# Substitutions in a minibinder against rRNA adenine N(6)-methyltransferase

The target was a eukaryotic rRNA adenine N(6)-methyltransferase.

Target sequence: MPKIKAEKKSRIHNDIAKQGIQFNKDFGQHILKNPLIITSMLDKAGLRPTDVALEIGPGTGNMTIKLLDRVKKVIACEIDTRLVAELQKRVQGTPYQAKLQILVGDVLKTELPFFDICVANIPYQISSPLVFKLLLHRPFFRCAVLMFQKEFAQRLVAKPGDKLYCRLSINTQLLARVDMLMKVGKNNFRPPPKVESSVVRIEPRNPPPPINFVEWDGLTRIAFVRKNKTLAAAFKHATTMAVMEKNYRVHCSLNNKEVPEDFDIKQKVQDILTKEEADQMRARTMDIDDFMKLLHAFNAEGIHFA

Starting binder sequence: MEEELERLYREAIALLNIIQDKRGPGSDEDYRYAFRWAEILKKSPSNIDILRRYVESLKRVLRR

Predicted structure:
Amino acid sequence: MPKIKAEKKSRIHNDIAKQGIQFNKDFGQHILKNPLIITSMLDKAGLRPTDVALEIGPGTGNMTIKLLDRVKKVIACEIDTRLVAELQKRVQGTPYQAKLQILVGDVLKTELPFFDICVANIPYQISSPLVFKLLLHRPFFRCAVLMFQKEFAQRLVAKPGDKLYCRLSINTQLLARVDMLMKVGKNNFRPPPKVESSVVRIEPRNPPPPINFVEWDGLTRIAFVRKNKTLAAAFKHATTMAVMEKNYRVHCSLNNKEVPEDFDIKQKVQDILTKEEADQMRARTMDIDDFMKLLHAFNAEGIHFA
Amino acid sequence: MEEELERLYREAIALLNIIQDKRGPGSDEDYRYAFRWAEILKKSPSNIDILRRYVESLKRVLRR
Repeated sequence: MPKIKAEKKSRIHNDIAKQGIQFNKDFGQHILKNPLIITSMLDKAGLRPTDVALEIGPGTGNMTIKLLDRVKKVIACEIDTRLVAELQKRVQGTPYQAKLQILVGDVLKTELPFFDICVANIPYQISSPLVFKLLLHRPFFRCAVLMFQKEFAQRLVAKPGDKLYCRLSINTQLLARVDMLMKVGKNNFRPPPKVESSVVRIEPRNPPPPINFVEWDGLTRIAFVRKNKTLAAAFKHATTMAVMEKNYRVHCSLNNKEVPEDFDIKQKVQDILTKEEADQMRARTMDIDDFMKLLHAFNAEGIHFA
Repeated sequence: MEEELERLYREAIALLNIIQDKRGPGSDEDYRYAFRWAEILKKSPSNIDILRRYVESLKRVLRR
């Protein structure tokens, strides 16, 4: 009973954080105050006078005003109604007022409008879900310049072989080019956060990869559970095998294909890994091309990850 | 099957060249990957449907 209640409360708290409903300020609201950092972020975004810019977490509007000088329209998403009121006051009676639209609410729950460019200084708790919300948004935006915790930023840009290379790295880099732009010290924020920050530029790939991202994420999720183990080892986990067998049998049924009586999902998966010369590979050193080839080899044999 | 795979591959390459030329010189990482993905898909007839969808995706990129 107590463990179940604690686990349920923790799950509810995580759901609220993922949905962006009011979160503890000690963890999420740090206003970027240094105008030189703001200017540098905007200079690196490649803004055009005809752009529609999405700003997430405008705060009191320090970056918002500079955006309004550079683009056609700014759409600012802010959950904190006190900060919304401050931003409205700041533009009231100025030419900026006509160029600013404020969306009050949780960005993760909000249907995003059309935009060309995104800039954000957001609570770090929503970093991962925000990145993928943006990258799955259609139509594609041109560029996002986002503030993250230093380690999260390092994971976004990590390459095969790097210590911080992980599922976040490969999944983001499939969908986008990612560039570390600058480090930002704690004292550039009010209040100062507990960790250093970095600015990352994210540019969706165009042309986009020829891949079902749900299938891709299913594969990388398995491979990166223990990224330092061989793929042969990664694909021996009983729960994983059970899910893959279920998907295989559904696939066979839909294609009027019989499953042999002596069918062994473990053996079929290991045979594919060996045939692709991937059985001794490790996720930590596998690049986009390695995973692309492997996914298609699995799909060719009716093995699906979603 | 092999003939259709080769046709789709050639069509993808032609589209990629056109798209790349419209963006100008100094092709970036995206085109290097895009050409390589076409090469990967060409390797097996089981990829024919994926390659066909890739061609349609490239046509959409070229239109806008």

All structures and binding outcomes described here were computed, not measured.

## Step 1: Y33Q + S57A + L58I

In the starting binder, Y33 on helix 2 rested against target R205 and I288. On helix 3, S57 grazed target P208 and L58 lay against target P207. With these substitutions in place, predicted binding was stronger, and the variant became the parent.

Q33 hydrogen-bonded to target R205, A57 settled onto target P208, and I58 kept the leucine's contact. Binder W37 and N47 gained hydrogen bonds to target D289 and H296, respectively. Alanine may suit a nonpolar proline ring better than serine does, but its contribution was not isolated.

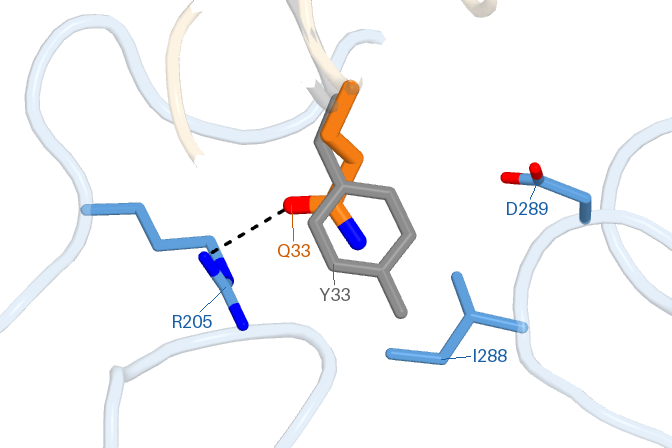
Y33Q beside target R205, I288 and D289, with the old side chain in gray, the new one in orange and target residues in blue. Each close-up shows one of several predicted models, with close polar atoms joined by dashes; the discussion ignores those that don't recur across predictions.

## Step 2: R36P + W37F + I40V

On binder helix 2, R36 formed a salt bridge with target D289. W37 hydrogen-bonded to the same aspartate and nestled among target P209, P210, I288 and M292, while I40 met target M292, K293 and H296. Under these substitutions, predicted affinity moved sharply downward, and the parent was retained.

The variant could not be placed reliably on the target. Proline probably disrupted the helix, and the smaller residues at 37 and 40 may have left gaps.

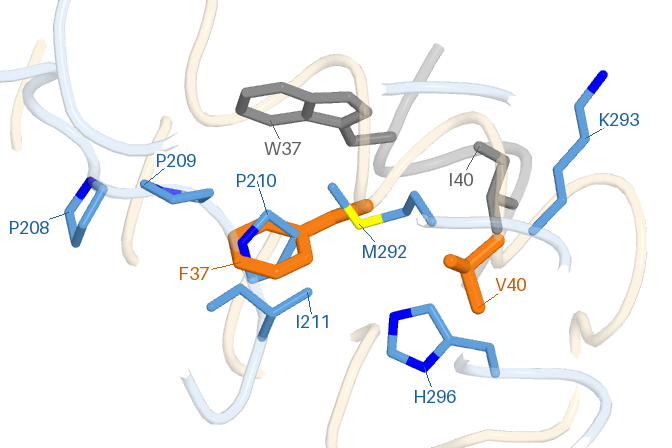
W37F and I40V overlaid on the parent's pose, near target P209, P210, M292 and H296.

## Step 3: Y54W + R64Q

Y54 on binder helix 3 contacted target P207 and P210, and the terminal R64 only brushed target N206. For this variant, the computed strength of binding grew, and both substitutions were carried forward.

W54 stayed against target P210 and added a hydrogen bond to the backbone of P208, although binder Q33 lost its bond to target R205. Q64 remained peripheral, so tryptophan was the likelier contributor: its indole can cover a proline while donating to a nearby carbonyl.

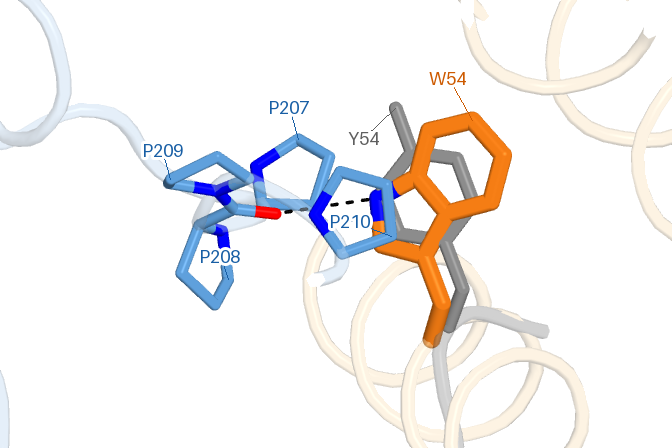
Y54W alongside target P207, P208, P209 and P210.

## Step 4: A34Y

A34 on binder helix 2 had no consistent contact with the target. With A34Y in place, modelled binding was stronger than for the parent, and the substitution was kept.

Y34 lay against target P207 and hydrogen-bonded to its backbone. Tyrosine apparently spanned a gap that alanine could not, offering a ring to the proline and a hydroxyl to the main chain.

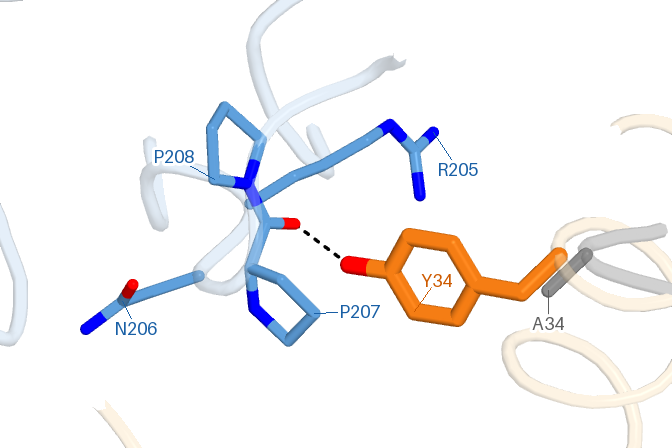
A34Y beside target R205, N206, P207 and P208.

## Step 5: G26A + S46I

G26 on binder helix 2 grazed target R177, and S46 on helix 3 sat against target A300. Under this pair, predicted affinity moved downward, so neither was kept.

Both new residues made much the same contacts as the old. Binder Q33 regained its bond to target R205, and binder I40 traded target H296 for D289. These shifts did not explain the decline.

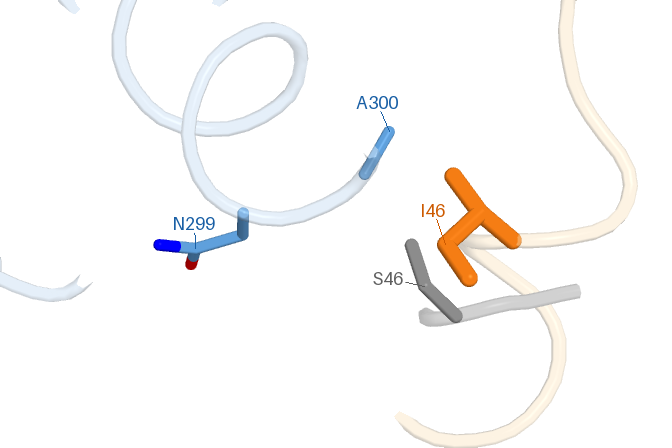
S46I next to target N299 and A300.

## Step 6: S44D + S46A + A57T

S44, in a binder loop, lightly touched target A300. On helix 3, S46 contacted that same alanine and A57 met target P208. For this variant, the predicted strength of binding persisted, and the parent stayed in place.

All three positions kept their partners. Elsewhere, hydrogen bonds formed to target R205 and N206, and one to target H296 disappeared. These sites appeared to tolerate modest changes among small residues.

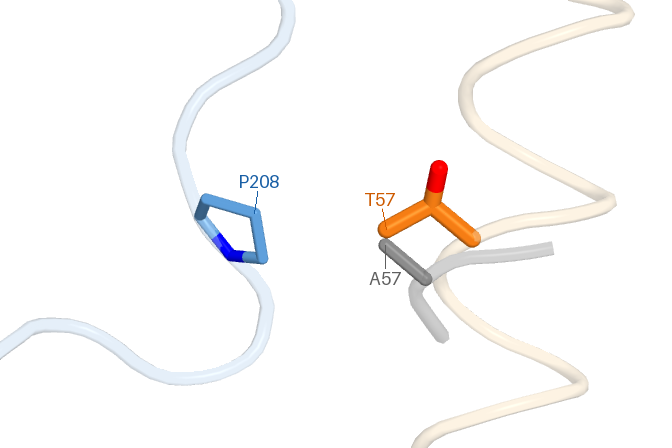
A57T beside target P208.

## Step 7: L41I + I50P + W54I

Binder L41 on helix 2, with I50 and W54 on helix 3, surrounded target P210. L41 also reached target H296, and W54 bonded to the backbone of target P208. With these substitutions in place, predicted binding was far weaker, and the variant was discarded.

No dependable binding arrangement emerged. Proline may have distorted helix 3, and isoleucine at 54 lacked the indole's broad face and hydrogen-bond donor, but these effects could not be separated.

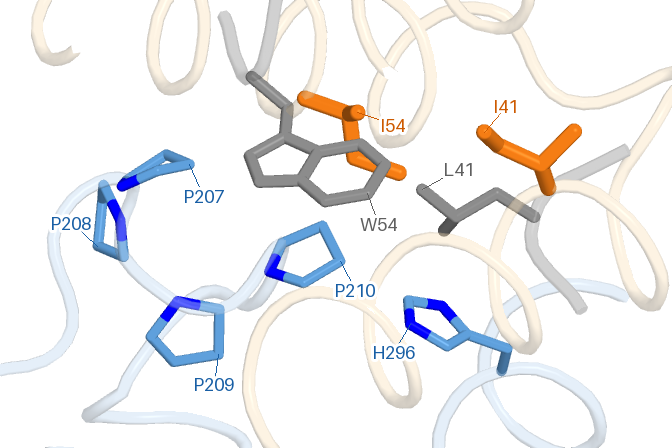
W54I and L41I superimposed on the parent's pose, with target P207 to P210 and H296.

## Step 8: L16Y

L16 on binder helix 1 made only marginal contact with target P207. Under L16Y, computed affinity fell steeply, and leucine was retained.

The binder's position on the target became uncertain. Since leucine had offered little direct contact, the bulkier, more polar tyrosine may have upset the packing between the binder's own helices.

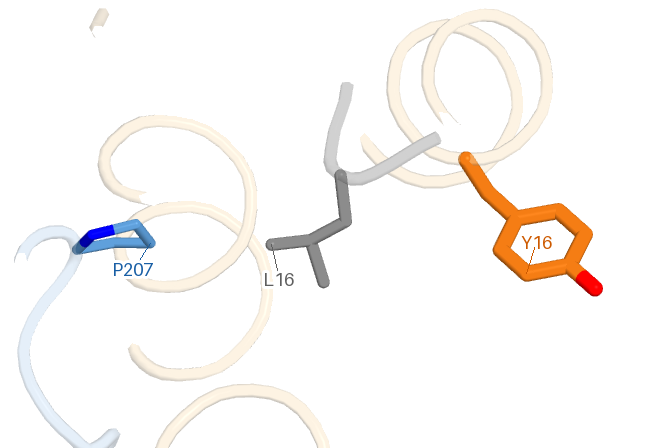
L16Y laid over the parent's pose, near target P207.

## Step 9: D30I + R36L

On binder helix 2, D30 formed salt bridges with target R177 and R205, and R36 formed one with target D289. For this variant, the expected strength of binding held about level, and the parent was kept.

I30 scarcely reached target R177, while L36 leaned on target D289. Binder R23 lost its bond to the backbone of target N206, and binder Q33 gained one to target R205. The salt bridges seemed to add little net benefit, perhaps because water competes for exposed charges.

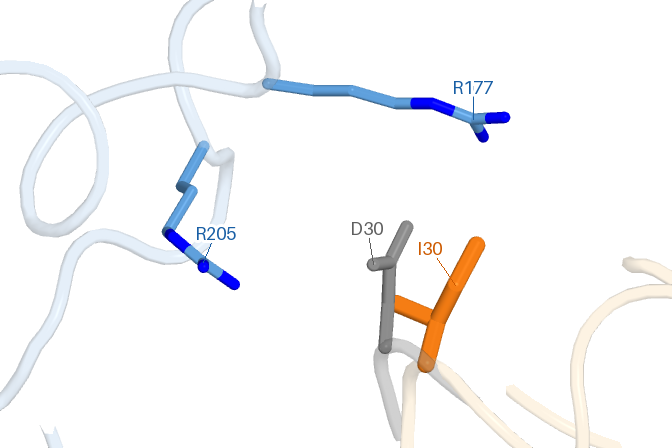
D30I near target R177 and R205.

## Step 10: W37L + W54Y

W37 on binder helix 2 linked the target's proline-rich loop to its helical residues I288, D289 and M292. W54 on helix 3 engaged target P208 and P210. With both replaced, predicted binding was far weaker than for the parent, which was retained.

The binder adopted a different pose. L37 contacted only target M292, and Y54 met target P210 without the backbone hydrogen bond. Earlier designs had accommodated Y54, so the loss of W37 plausibly accounted for much of the drop.

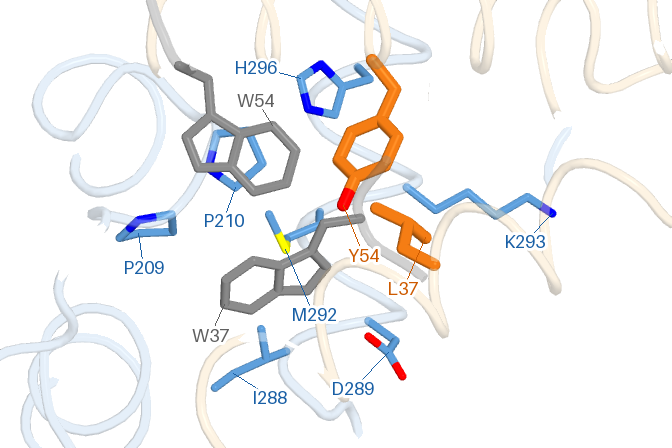
W37L and W54Y with target P209, P210, I288, D289 and M292.

## Step 11: I58L + V61I

On binder helix 3, I58 rested on target P207, and V61 on target N206 and P207. Under these substitutions, modelled affinity moved downward, and neither was adopted.

The contact partners were unchanged and offered no explanation. The fit around target P207 may be sensitive to side-chain branching and volume.

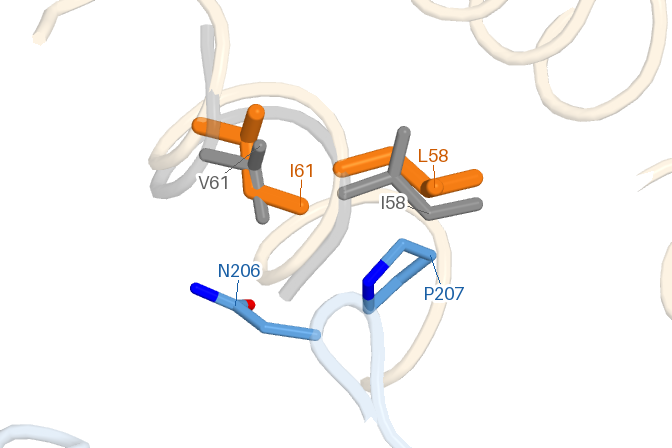
V61I and I58L beside target N206 and P207.

## Step 12: Q33N

Q33 on binder helix 2 only skimmed target R205, I288 and D289. For the Q33N variant, the predicted strength of binding persisted, and glutamine was kept.

The shorter N33 brushed only target R205, and binder I40 and N47 lost their interactions with target H296. Neither amide at position 33 appeared to contribute much.

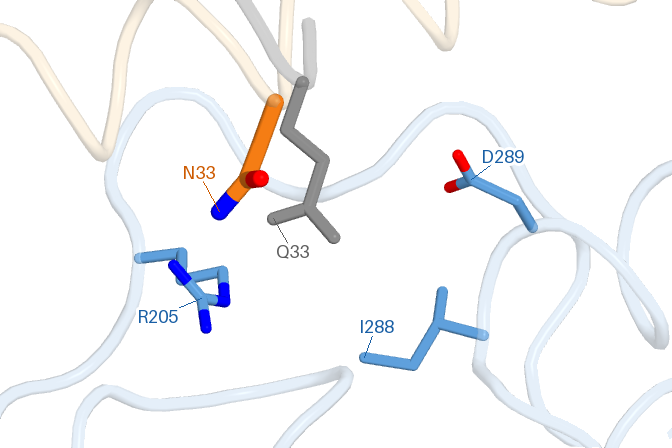
Q33N near target R205, I288 and D289.

## Step 13: R23L + Y34F + R36K

R23 on binder helix 1 and Y34 on helix 2 hydrogen-bonded to the target backbone at N206 and P207, respectively. Binder R36 paired with target D289. With these substitutions in place, computed binding was weaker, and the parent stood.

K36 preserved the salt bridge and F34 the ring contact, but both backbone bonds vanished. The R23 bond had been lost in step 9 without net cost, which pointed tentatively to the missing Y34 hydroxyl.

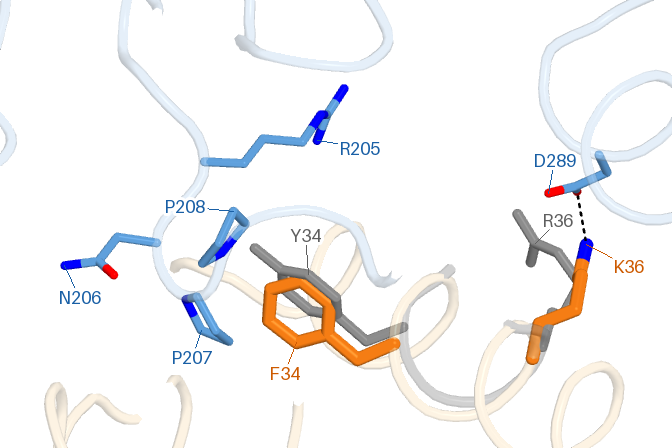
Y34F and R36K with target R205 to P208 and D289.

## Step 14: N47S

N47 on binder helix 3 hydrogen-bonded to target H296. Under N47S, predicted affinity did not move appreciably, and asparagine was retained.

S47 made only glancing contact with target H296, while binder Q33 bonded to target R205. The histidine bond seemed dispensable, in line with steps 6 and 12.

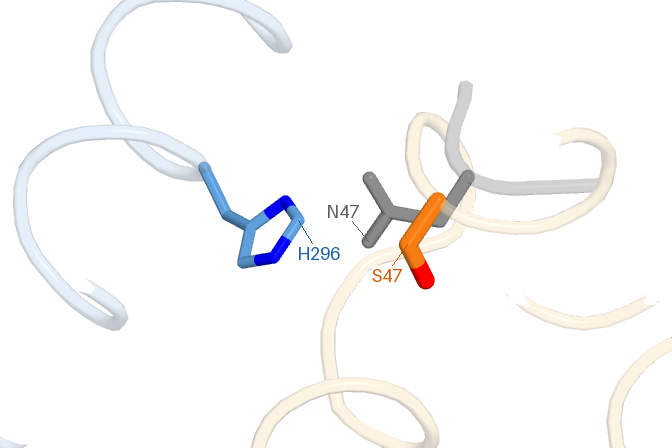
N47S beside target H296.

## The resulting design and the target's preferences

The best design came from step 4 and carried Y33Q + A34Y + Y54W + S57A + L58I + R64Q. Its interface was modelled with confidence, and its predicted binding was far stronger than that of the starting binder.

Final sequence: MEEELERLYREAIALLNIIQDKRGPGSDEDYRQYFRWAEILKKSPSNIDILRRWVEAIKRVLRQ

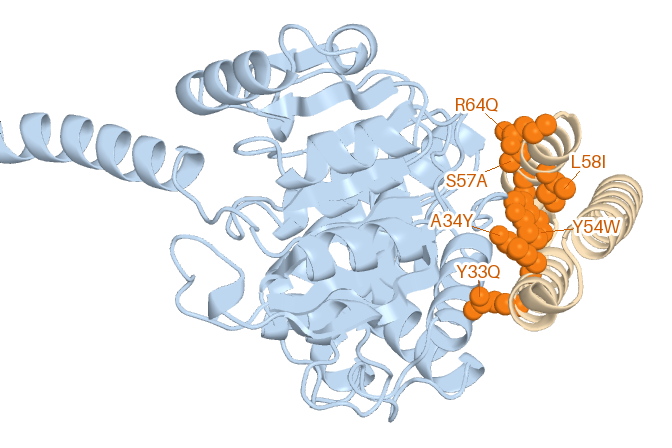
The final complex, with the target in pale blue, the binder in pale orange and side chains that differ from the start as orange spheres.

The predictions favored a binder that covered target P207 to P210 with aromatic side chains able to donate hydrogen bonds: Y34, W54 and W37, the last also reaching target I288, D289 and M292. Of these, only Y34 was tested alone. Around them, the favored binder placed aliphatic residues, with I40 against the target helix, L41 and I50 at target P210, and A57, I58 and V61 along the loop.

The binder's salt bridges at 30 and 36 and the polar contacts at 33 and 47 appeared less important. The predictions disfavored variants with proline in the contacting helices, smaller replacements for the tryptophans, or tyrosine at 16. Less strongly, they disfavored combinations that removed the Y34 hydroxyl, enlarged positions 26 and 46, or reshaped 58 and 61.